Mutational analysis of a nanobody designed against an XRE family regulator

The target was an XRE family transcriptional regulator from Actinomycetes, possibly a single domain of the protein. Its site was a helical surface on which acidic side chains surround a small nonpolar patch. The binder was a 116-residue nanobody.

Target sequence: MTPEQISATRRLVGLTADQLGEKLSINPRTIRGWESGKYSPGPSALEALLDVRATHDVDFESCLEVAKGGDSVSFPEGDGDRPNGWWLAIAARVIDRYPSATFHWV

Starting binder sequence: EVQLVESGGGQVETGGSLRLSCQASGSGSRIRARAWFRQRPGKEREFVATIFLSSGSPTYGSSVKGRFTISRDNAKSTVYLQMNSLKPEDTAVYYCYAVMIDEASWGQGTQVTVSS

Here is the predicted structure of the unmutated complex.
Amino acid sequence: MTPEQISATRRLVGLTADQLGEKLSINPRTIRGWESGKYSPGPSALEALLDVRATHDVDFESCLEVAKGGDSVSFPEGDGDRPNGWWLAIAARVIDRYPSATFHWV
Amino acid sequence: EVQLVESGGGQVETGGSLRLSCQASGSGSRIRARAWFRQRPGKEREFVATIFLSSGSPTYGSSVKGRFTISRDNAKSTVYLQMNSLKPEDTAVYYCYAVMIDEASWGQGTQVTVSS
């Protein structure tokens, strides 16, 4: 993955560099170094990033099915594993498919 | 192009157990995660369980947690859903779902019917 692809992936799942670092147990400076091109992620770090993206894809599909049925999509309050930005990124992806979709926090 | 084939569905009494299987063929090595969704009569598809193929870490929907177990056999490109303590509300078509970086695939579904 290029630095730009790493940055785009992180932004697509709605995480800051600090939040992604916490989720991967990696120093945020290292995350920023990947995105600037100063460092390259090793194979295990790259696999972990791709698994974060896959997790977001499963959450997205689950929310998309609710929106497809016309129901308001419920988001749990964000935490360290899935902060509010994660859910807002889900909302953006859902709206791209169903522009009239609505959401509520529980 | 990934193709997913579910099996193991059928009819069972309340309290019973079933084991579903989903075999992937085609580009199976690019699959990041496998999941089960289900569609109950008159409802939309809903999340049941996910497993990441590299780590084997599972996640479950709240209505099935403690009763269902997702597992994998990477050598056979197969994931399983062990369903225990089945209830009539578990009656649904169960779909296998595979996530890759740039695409996702669905199986054709397998019917599970839990009689009271």

All structures and binding outcomes described here were predicted by computation, and none came from an experiment. Residues were numbered sequentially along each chain, not by an antibody scheme.

At the start, the binder's three variable loops (CDR1 to CDR3) and several framework residues lay along the target from Glu47 to Gly69. A script chose the mutations. Each mutant was made from, and compared with, the best design so far, termed the template.

Mutant 1. Lysine was put in place of the binder's Tyr97, a CDR3 residue that rested against target Glu61. In comparison to the template, the mutant showed a large loss of predicted affinity. It could not be placed reliably on the target. Although lysine complements glutamate in charge, it probably could not replace the broad surface of the ring.

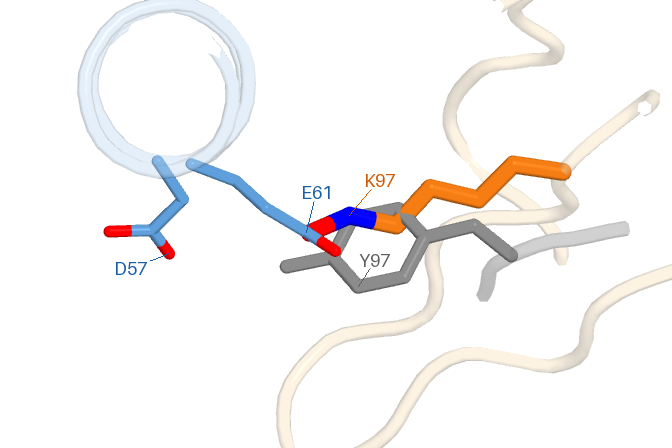
Lysine in place of Tyr97 near target Asp57 and Glu61, with the old side chain gray, the new one orange and target residues blue. Throughout, dashed lines are the polar contacts of just the one model drawn; only those that persist from model to model count as bonds in the text.

Mutant 2. The binder received isoleucine in place of Ala33 (CDR1), which had no stable contact, and asparagine in place of Ser54 (CDR2), which hydrogen-bonded to target Asp51. Predicted affinity stayed about level, and the template was retained. Ile33 reached target Ala54 and Val58, and binder Phe37 also met Val58. However, Asn54 only grazed target Glu47, and binder Phe52 left target Ala54 and Thr55. Gains and losses may have cancelled.

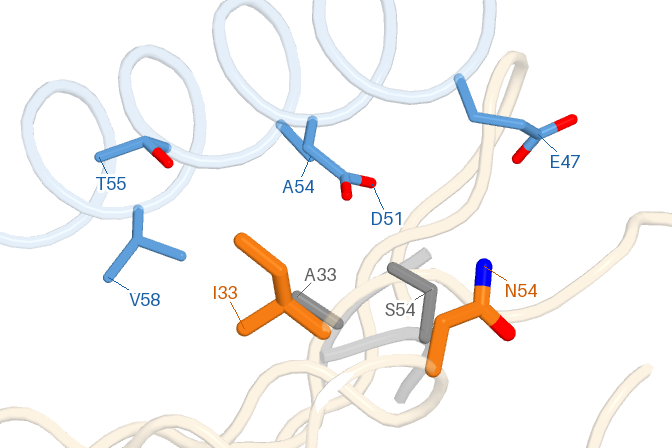
Isoleucine in place of Ala33 and asparagine in place of Ser54, with target Glu47, Asp51, Ala54, Thr55 and Val58.

Mutant 3. Proline was put in place of binder Tyr97, the neighbor of target Glu61. This mutant looked like a far worse binder than the template in the prediction. Its position on the target was uncertain. Proline removes both the aromatic ring and a backbone hydrogen-bond donor, and may have distorted the strand leading into CDR3.

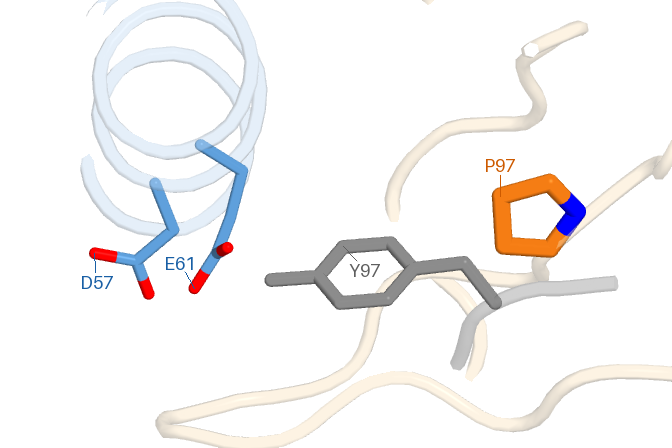
Proline in place of Tyr97, with target Asp57 and Glu61.

Mutant 4. Histidine in place of binder Arg32 (CDR1) was combined with glycine in place of Tyr97, which touched target Glu61. Arg32 had formed salt bridges with target Glu47 and Asp51, hydrogen-bonded to the Glu47 backbone, and lain against Leu50 and Ala54. Once both mutations were introduced, the predicted interaction weakened greatly. No dependable complex emerged, and the loss could not be divided between the two changes.

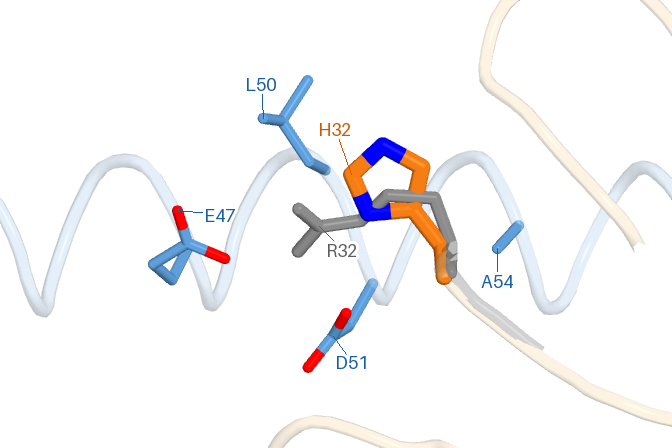
Histidine in place of Arg32, overlaid on the earlier design's pose, with target Glu47, Leu50, Asp51 and Ala54.

Mutant 5. Isoleucine was put in place of binder Val99 (CDR3), which sat against target Ala54 and Asp57. Compared with the template, the mutant showed a loss of predicted affinity. Its binding arrangement was unresolved. Isoleucine is only one carbon larger, which suggested that this position tolerated added bulk poorly.

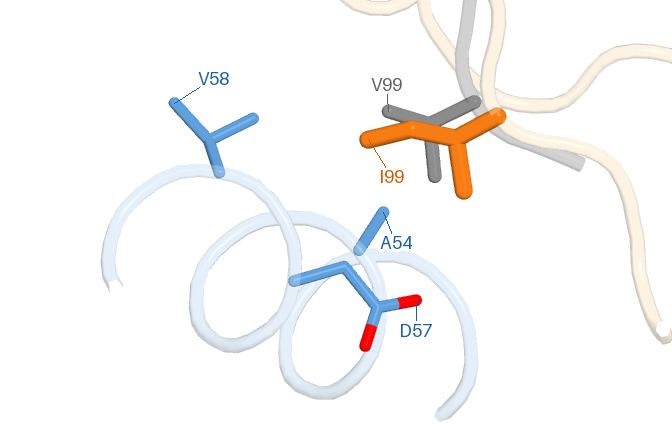
Isoleucine in place of Val99, with target Ala54, Asp57 and Val58.

Mutant 6. The binder's CDR2 received isoleucine in place of Thr50, which touched target Val58, and glutamine in place of Phe52, which covered target Ala54 and Thr55. Predicted affinity fell sharply relative to the template. The model gave no trustworthy placement. Crowding at position 50 or a polar amide over the nonpolar patch could each have been responsible.

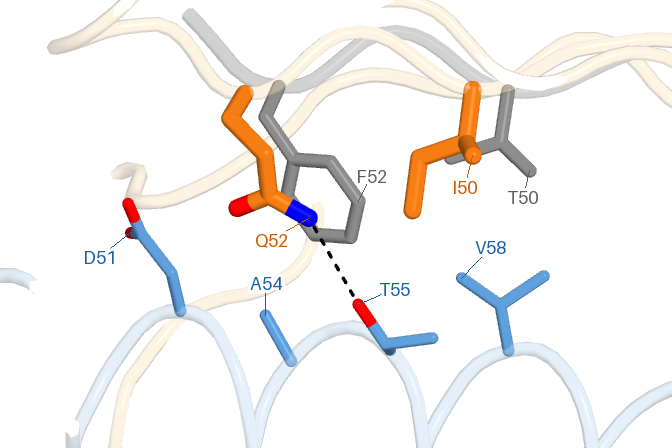
Isoleucine in place of Thr50 and glutamine in place of Phe52, with target Asp51, Ala54, Thr55 and Val58.

Mutant 7. Isoleucine in place of binder Ala33, which lacked a stable contact, was paired with leucine in place of Phe52, which lay over target Ala54 and Thr55. The mutant looked like a better binder in the prediction and became the template. Ile33 covered target Ala54 and Val58, while Leu52 rested against Asp51. Binder Arg45 gained a salt bridge with target Glu65, and binder Thr50 drew back from Val58. The smaller leucine may have let Ile33 settle on the nonpolar patch, although neither mutation was tested alone.

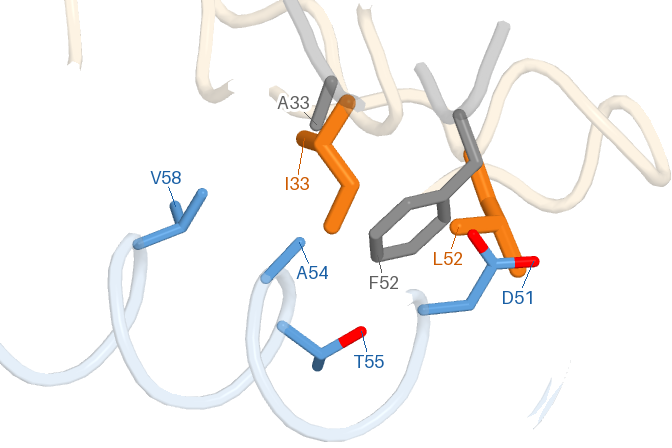
Isoleucine in place of Ala33 and leucine in place of Phe52, with target Asp51, Ala54, Thr55 and Val58.

Mutant 8. Asparagine was put in place of binder Arg32, which paired with target Glu47 and Asp51 and lay along Leu50 and Ala54. With this mutation, the predicted interaction weakened. Asn32 held no lasting contact, and binder Ile33 lost target Ala54 and Val58. Binder Arg34 took up contacts with target Asp51 and Ala54, including a salt bridge, but apparently could not make up for an arginine that spanned two carboxylates.

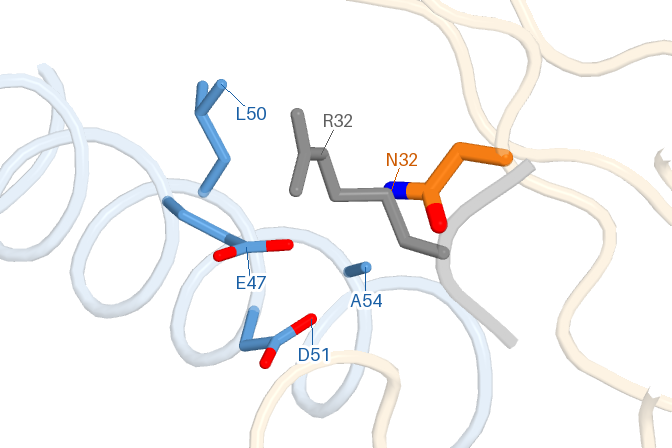
Asparagine in place of Arg32, with target Glu47, Leu50, Asp51 and Ala54.

Mutant 9. The binder received leucine in place of Ile33, which touched target Ala54 and Val58, and valine in place of Leu52, which touched target Asp51. In comparison to the template, it showed a loss of predicted affinity. Leu33 kept both partners and added target Thr55, while Val52 still met Asp51. The contacts therefore did not explain the loss, and side-chain shape may have mattered.

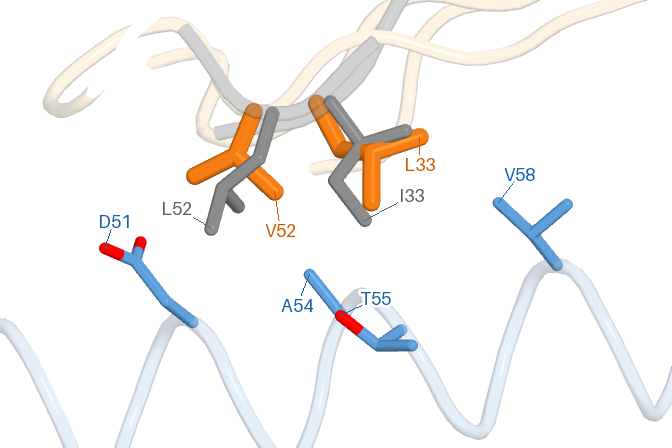
Leucine in place of Ile33 and valine in place of Leu52, with target Asp51, Ala54, Thr55 and Val58.

Mutant 10. Asparagine was put in place of binder Ile101 (CDR3), which leaned on target Leu50. Predicted affinity rose, and the mutation was carried into the template. Asn101 only brushed Leu50, so no new contact accounted for the gain. A polar side chain may have better suited a partly exposed position at the edge of the site.

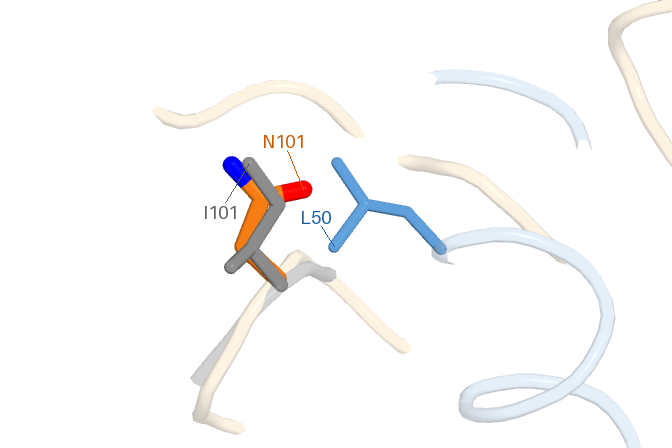
Asparagine in place of Ile101, with target Leu50.

Mutant 11. Asparagine was introduced in place of both binder Ser54, which hydrogen-bonded to target Asp51, and binder Tyr97, which rested on target Glu61. The mutant looked like a far worse binder than the template in the prediction. Its orientation on the target was uncertain. Removal of the tyrosine was the likelier cause, since Asn54 had been tolerated in mutant 2 and every earlier replacement of Tyr97 had fared badly.

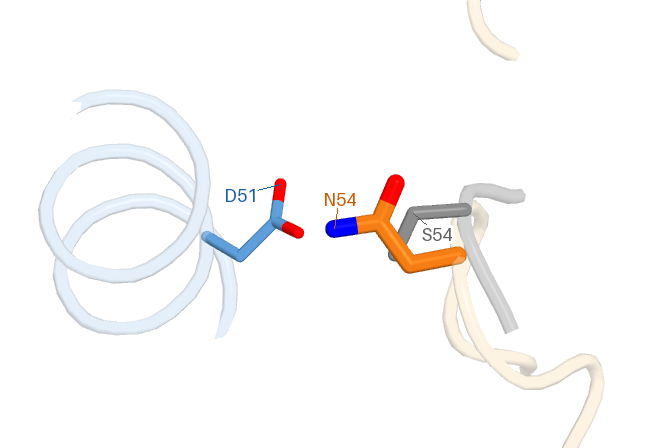
Asparagine in place of Ser54, overlaid on the earlier design's pose, with target Asp51.

Mutant 12. Asparagine in place of binder Arg32, the partner of target Glu47 and Asp51, was combined with glutamate in place of Val99, which touched target Ala54 and Asp57. Once these were introduced, the predicted interaction weakened greatly. No reliable complex was obtained. Together the mutations removed a positive charge and added a negative one, probably a poor match for this acidic surface.

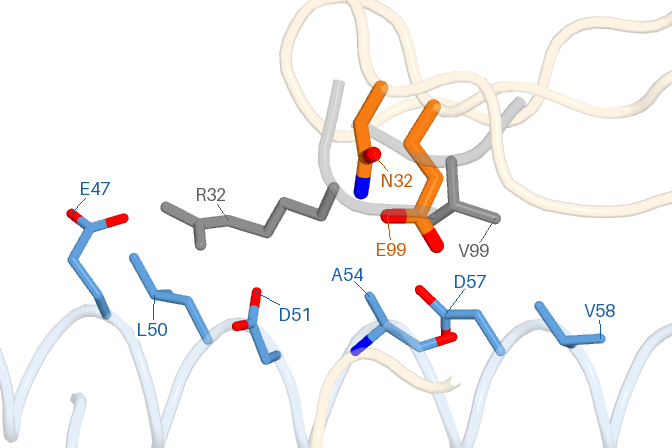
Asparagine in place of Arg32 and glutamate in place of Val99, overlaid on the earlier design's pose, with target Glu47, Leu50, Asp51, Ala54, Asp57 and Val58.

Mutant 13. Histidine alone was put in place of binder Arg32, which engaged target Glu47, Leu50, Asp51 and Ala54. Compared with the template, the mutant showed a loss of predicted affinity. His32 retained only Leu50, although binder Phe37 gained a contact with target Val58. Being shorter and mostly uncharged at neutral pH, histidine presumably could not sustain the salt bridges.

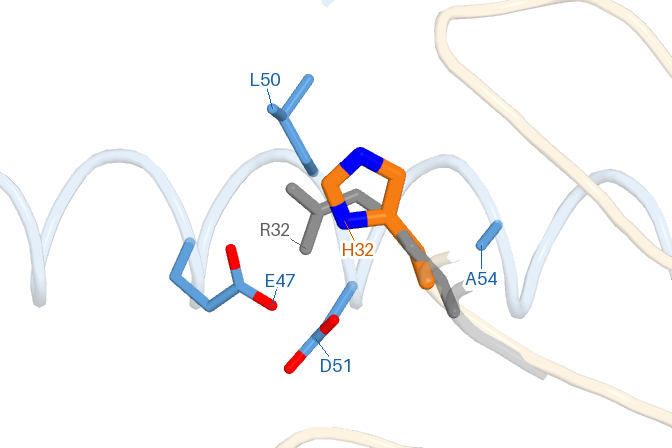
Histidine in place of Arg32, with target Glu47, Leu50, Asp51 and Ala54.

Mutant 14. Asparagine in place of binder Arg32, which bridged target Glu47 and Asp51, was tested again, now in the template containing Asn101. Predicted affinity fell steeply. Asn32 found no steady partner. Binder Arg34 again reached target Asp51 and Ala54, and binder Phe37 met target Val58, but Ile33 lost Ala54 and Val58, and Val99 lost Ala54. Arg32 thus appeared to help hold its neighbors on the nonpolar patch.

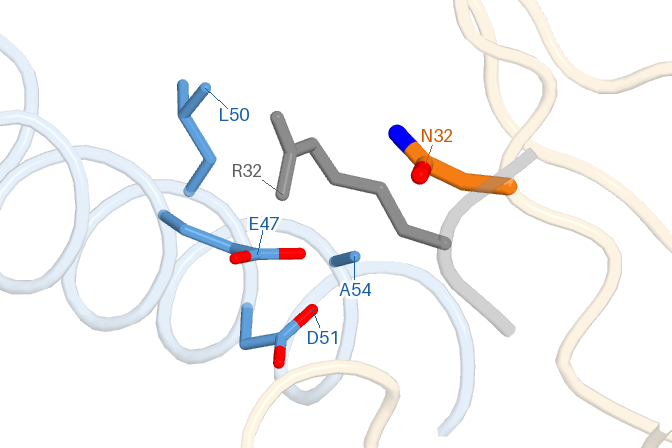
Asparagine in place of Arg32, with target Glu47, Leu50, Asp51 and Ala54.

Mutant 15. Serine was put in place of binder Thr50, which by then made only marginal contact with target Val58. The mutant looked like a better binder in the prediction and became the template. Ser50 was similarly marginal, and binder Val99 lost its contact with target Ala54. These contacts did not account for the improvement, though removing a methyl group may have eased crowding within the binder.

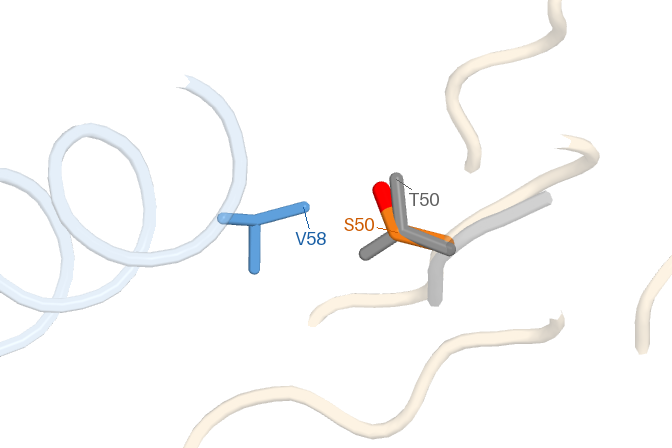
Serine in place of Thr50, with target Val58.

Mutant 16. Alanine was put in place of binder Ser54, whose hydroxyl could hydrogen-bond to target Asp51. With this mutation, the predicted interaction persisted essentially unaltered, and the template kept its serine. The alanine made no stable contact. The hydrogen bond apparently contributed little, perhaps because water could satisfy the aspartate equally well.

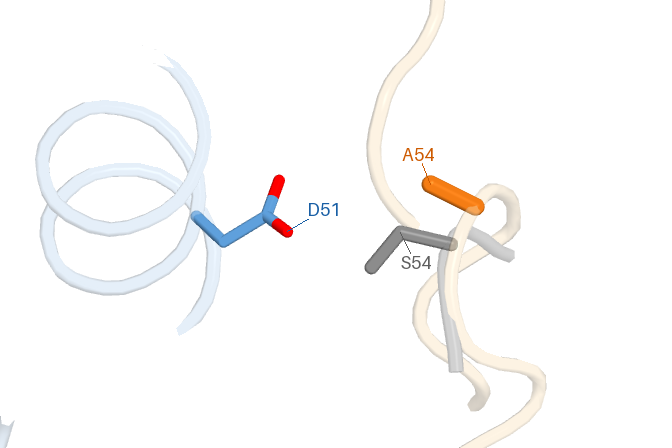
Alanine in place of binder Ser54, with target Asp51.

Mutant 17. Alanine was put in place of binder Glu103 (CDR3), which had no steady contact with the target. In comparison to the template, the mutant showed a gain in predicted affinity and was adopted. Ala103 also stayed clear of the target, while binder Val99 regained target Ala54. Removing a negative charge may have reduced longer-range repulsion from the acidic site, or altered how the loop sat.

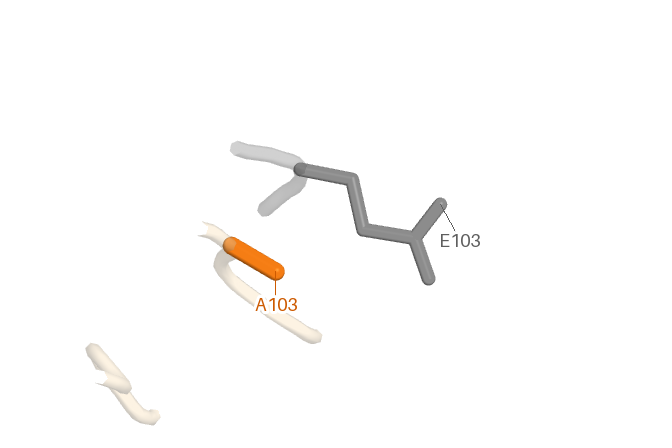
Alanine in place of Glu103, with no target residue close enough to be drawn.

Mutant 18. The binder received valine in place of Arg32, which bridged target Glu47 and Asp51, and tyrosine in place of Val99, which touched target Ala54 and Asp57. Predicted affinity fell far below that of the template. Val32 touched target Leu50, Asp51 and Ala54 but formed no salt bridges. Tyr99 kept the valine's partners and hydrogen-bonded to target Arg53. Binder Tyr97 gained target Asp57 and Val58, and Ser54 met target Glu47, while Ile33 lost target Thr55. The added contacts apparently did not offset the lost charge pairing, although the tyrosine's bulk may also have been costly.

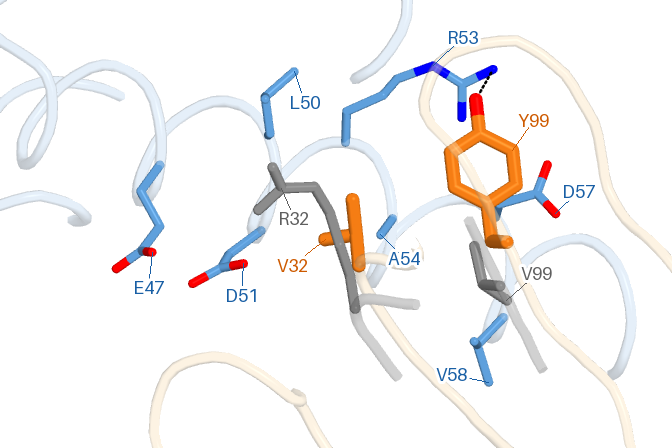
Valine in place of Arg32 and tyrosine in place of Val99, with target Glu47, Leu50, Asp51, Arg53, Ala54, Asp57 and Val58.

The best design overall was mutant 17, which differed from the start at Ile33, Ser50, Leu52, Asn101 and Ala103. It was predicted to bind far better than the starting nanobody, and its interface was modelled with confidence.

Final binder sequence: EVQLVESGGGQVETGGSLRLSCQASGSGSRIRIRAWFRQRPGKEREFVASILLSSGSPTYGSSVKGRFTISRDNAKSTVYLQMNSLKPEDTAVYYCYAVMNDAASWGQGTQVTVSS

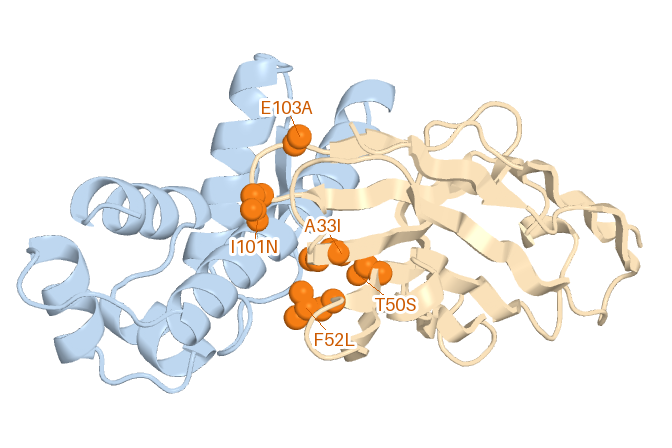
The whole final complex, with the target pale blue, the binder pale orange and the side chains that differ from the start as orange spheres.

Overall, the predictions favored a binder that met the target's acidic residues with positive charge and covered its nonpolar patch with medium-sized aliphatic side chains. Binder position 32 needed arginine, whose charged tip paired with target Glu47 and Asp51 while its stem lay along Leu50 and Ala54. Position 97 needed its tyrosine against target Glu61. Isoleucine at binder position 33 over target Ala54, Thr55 and Val58 was favored together with leucine at 52 against target Asp51, and valine was preferred at 99 beside target Ala54 and Asp57.

Other binder residues completed the final interface but were never varied. Arg30 and Arg45 formed salt bridges with target Glu47 and Glu65, respectively, while Phe37, Phe47 and Trp106 together covered target Val58, Glu61 and Ser62. At the binder's margins, the predictions favored serine at 50, asparagine at 101 and alanine at 103, and the hydroxyl at 54 was dispensable. They argued against replacing Arg32 or Tyr97, enlarging Val99, or leaving an acidic side chain in CDR3 near this negatively charged site.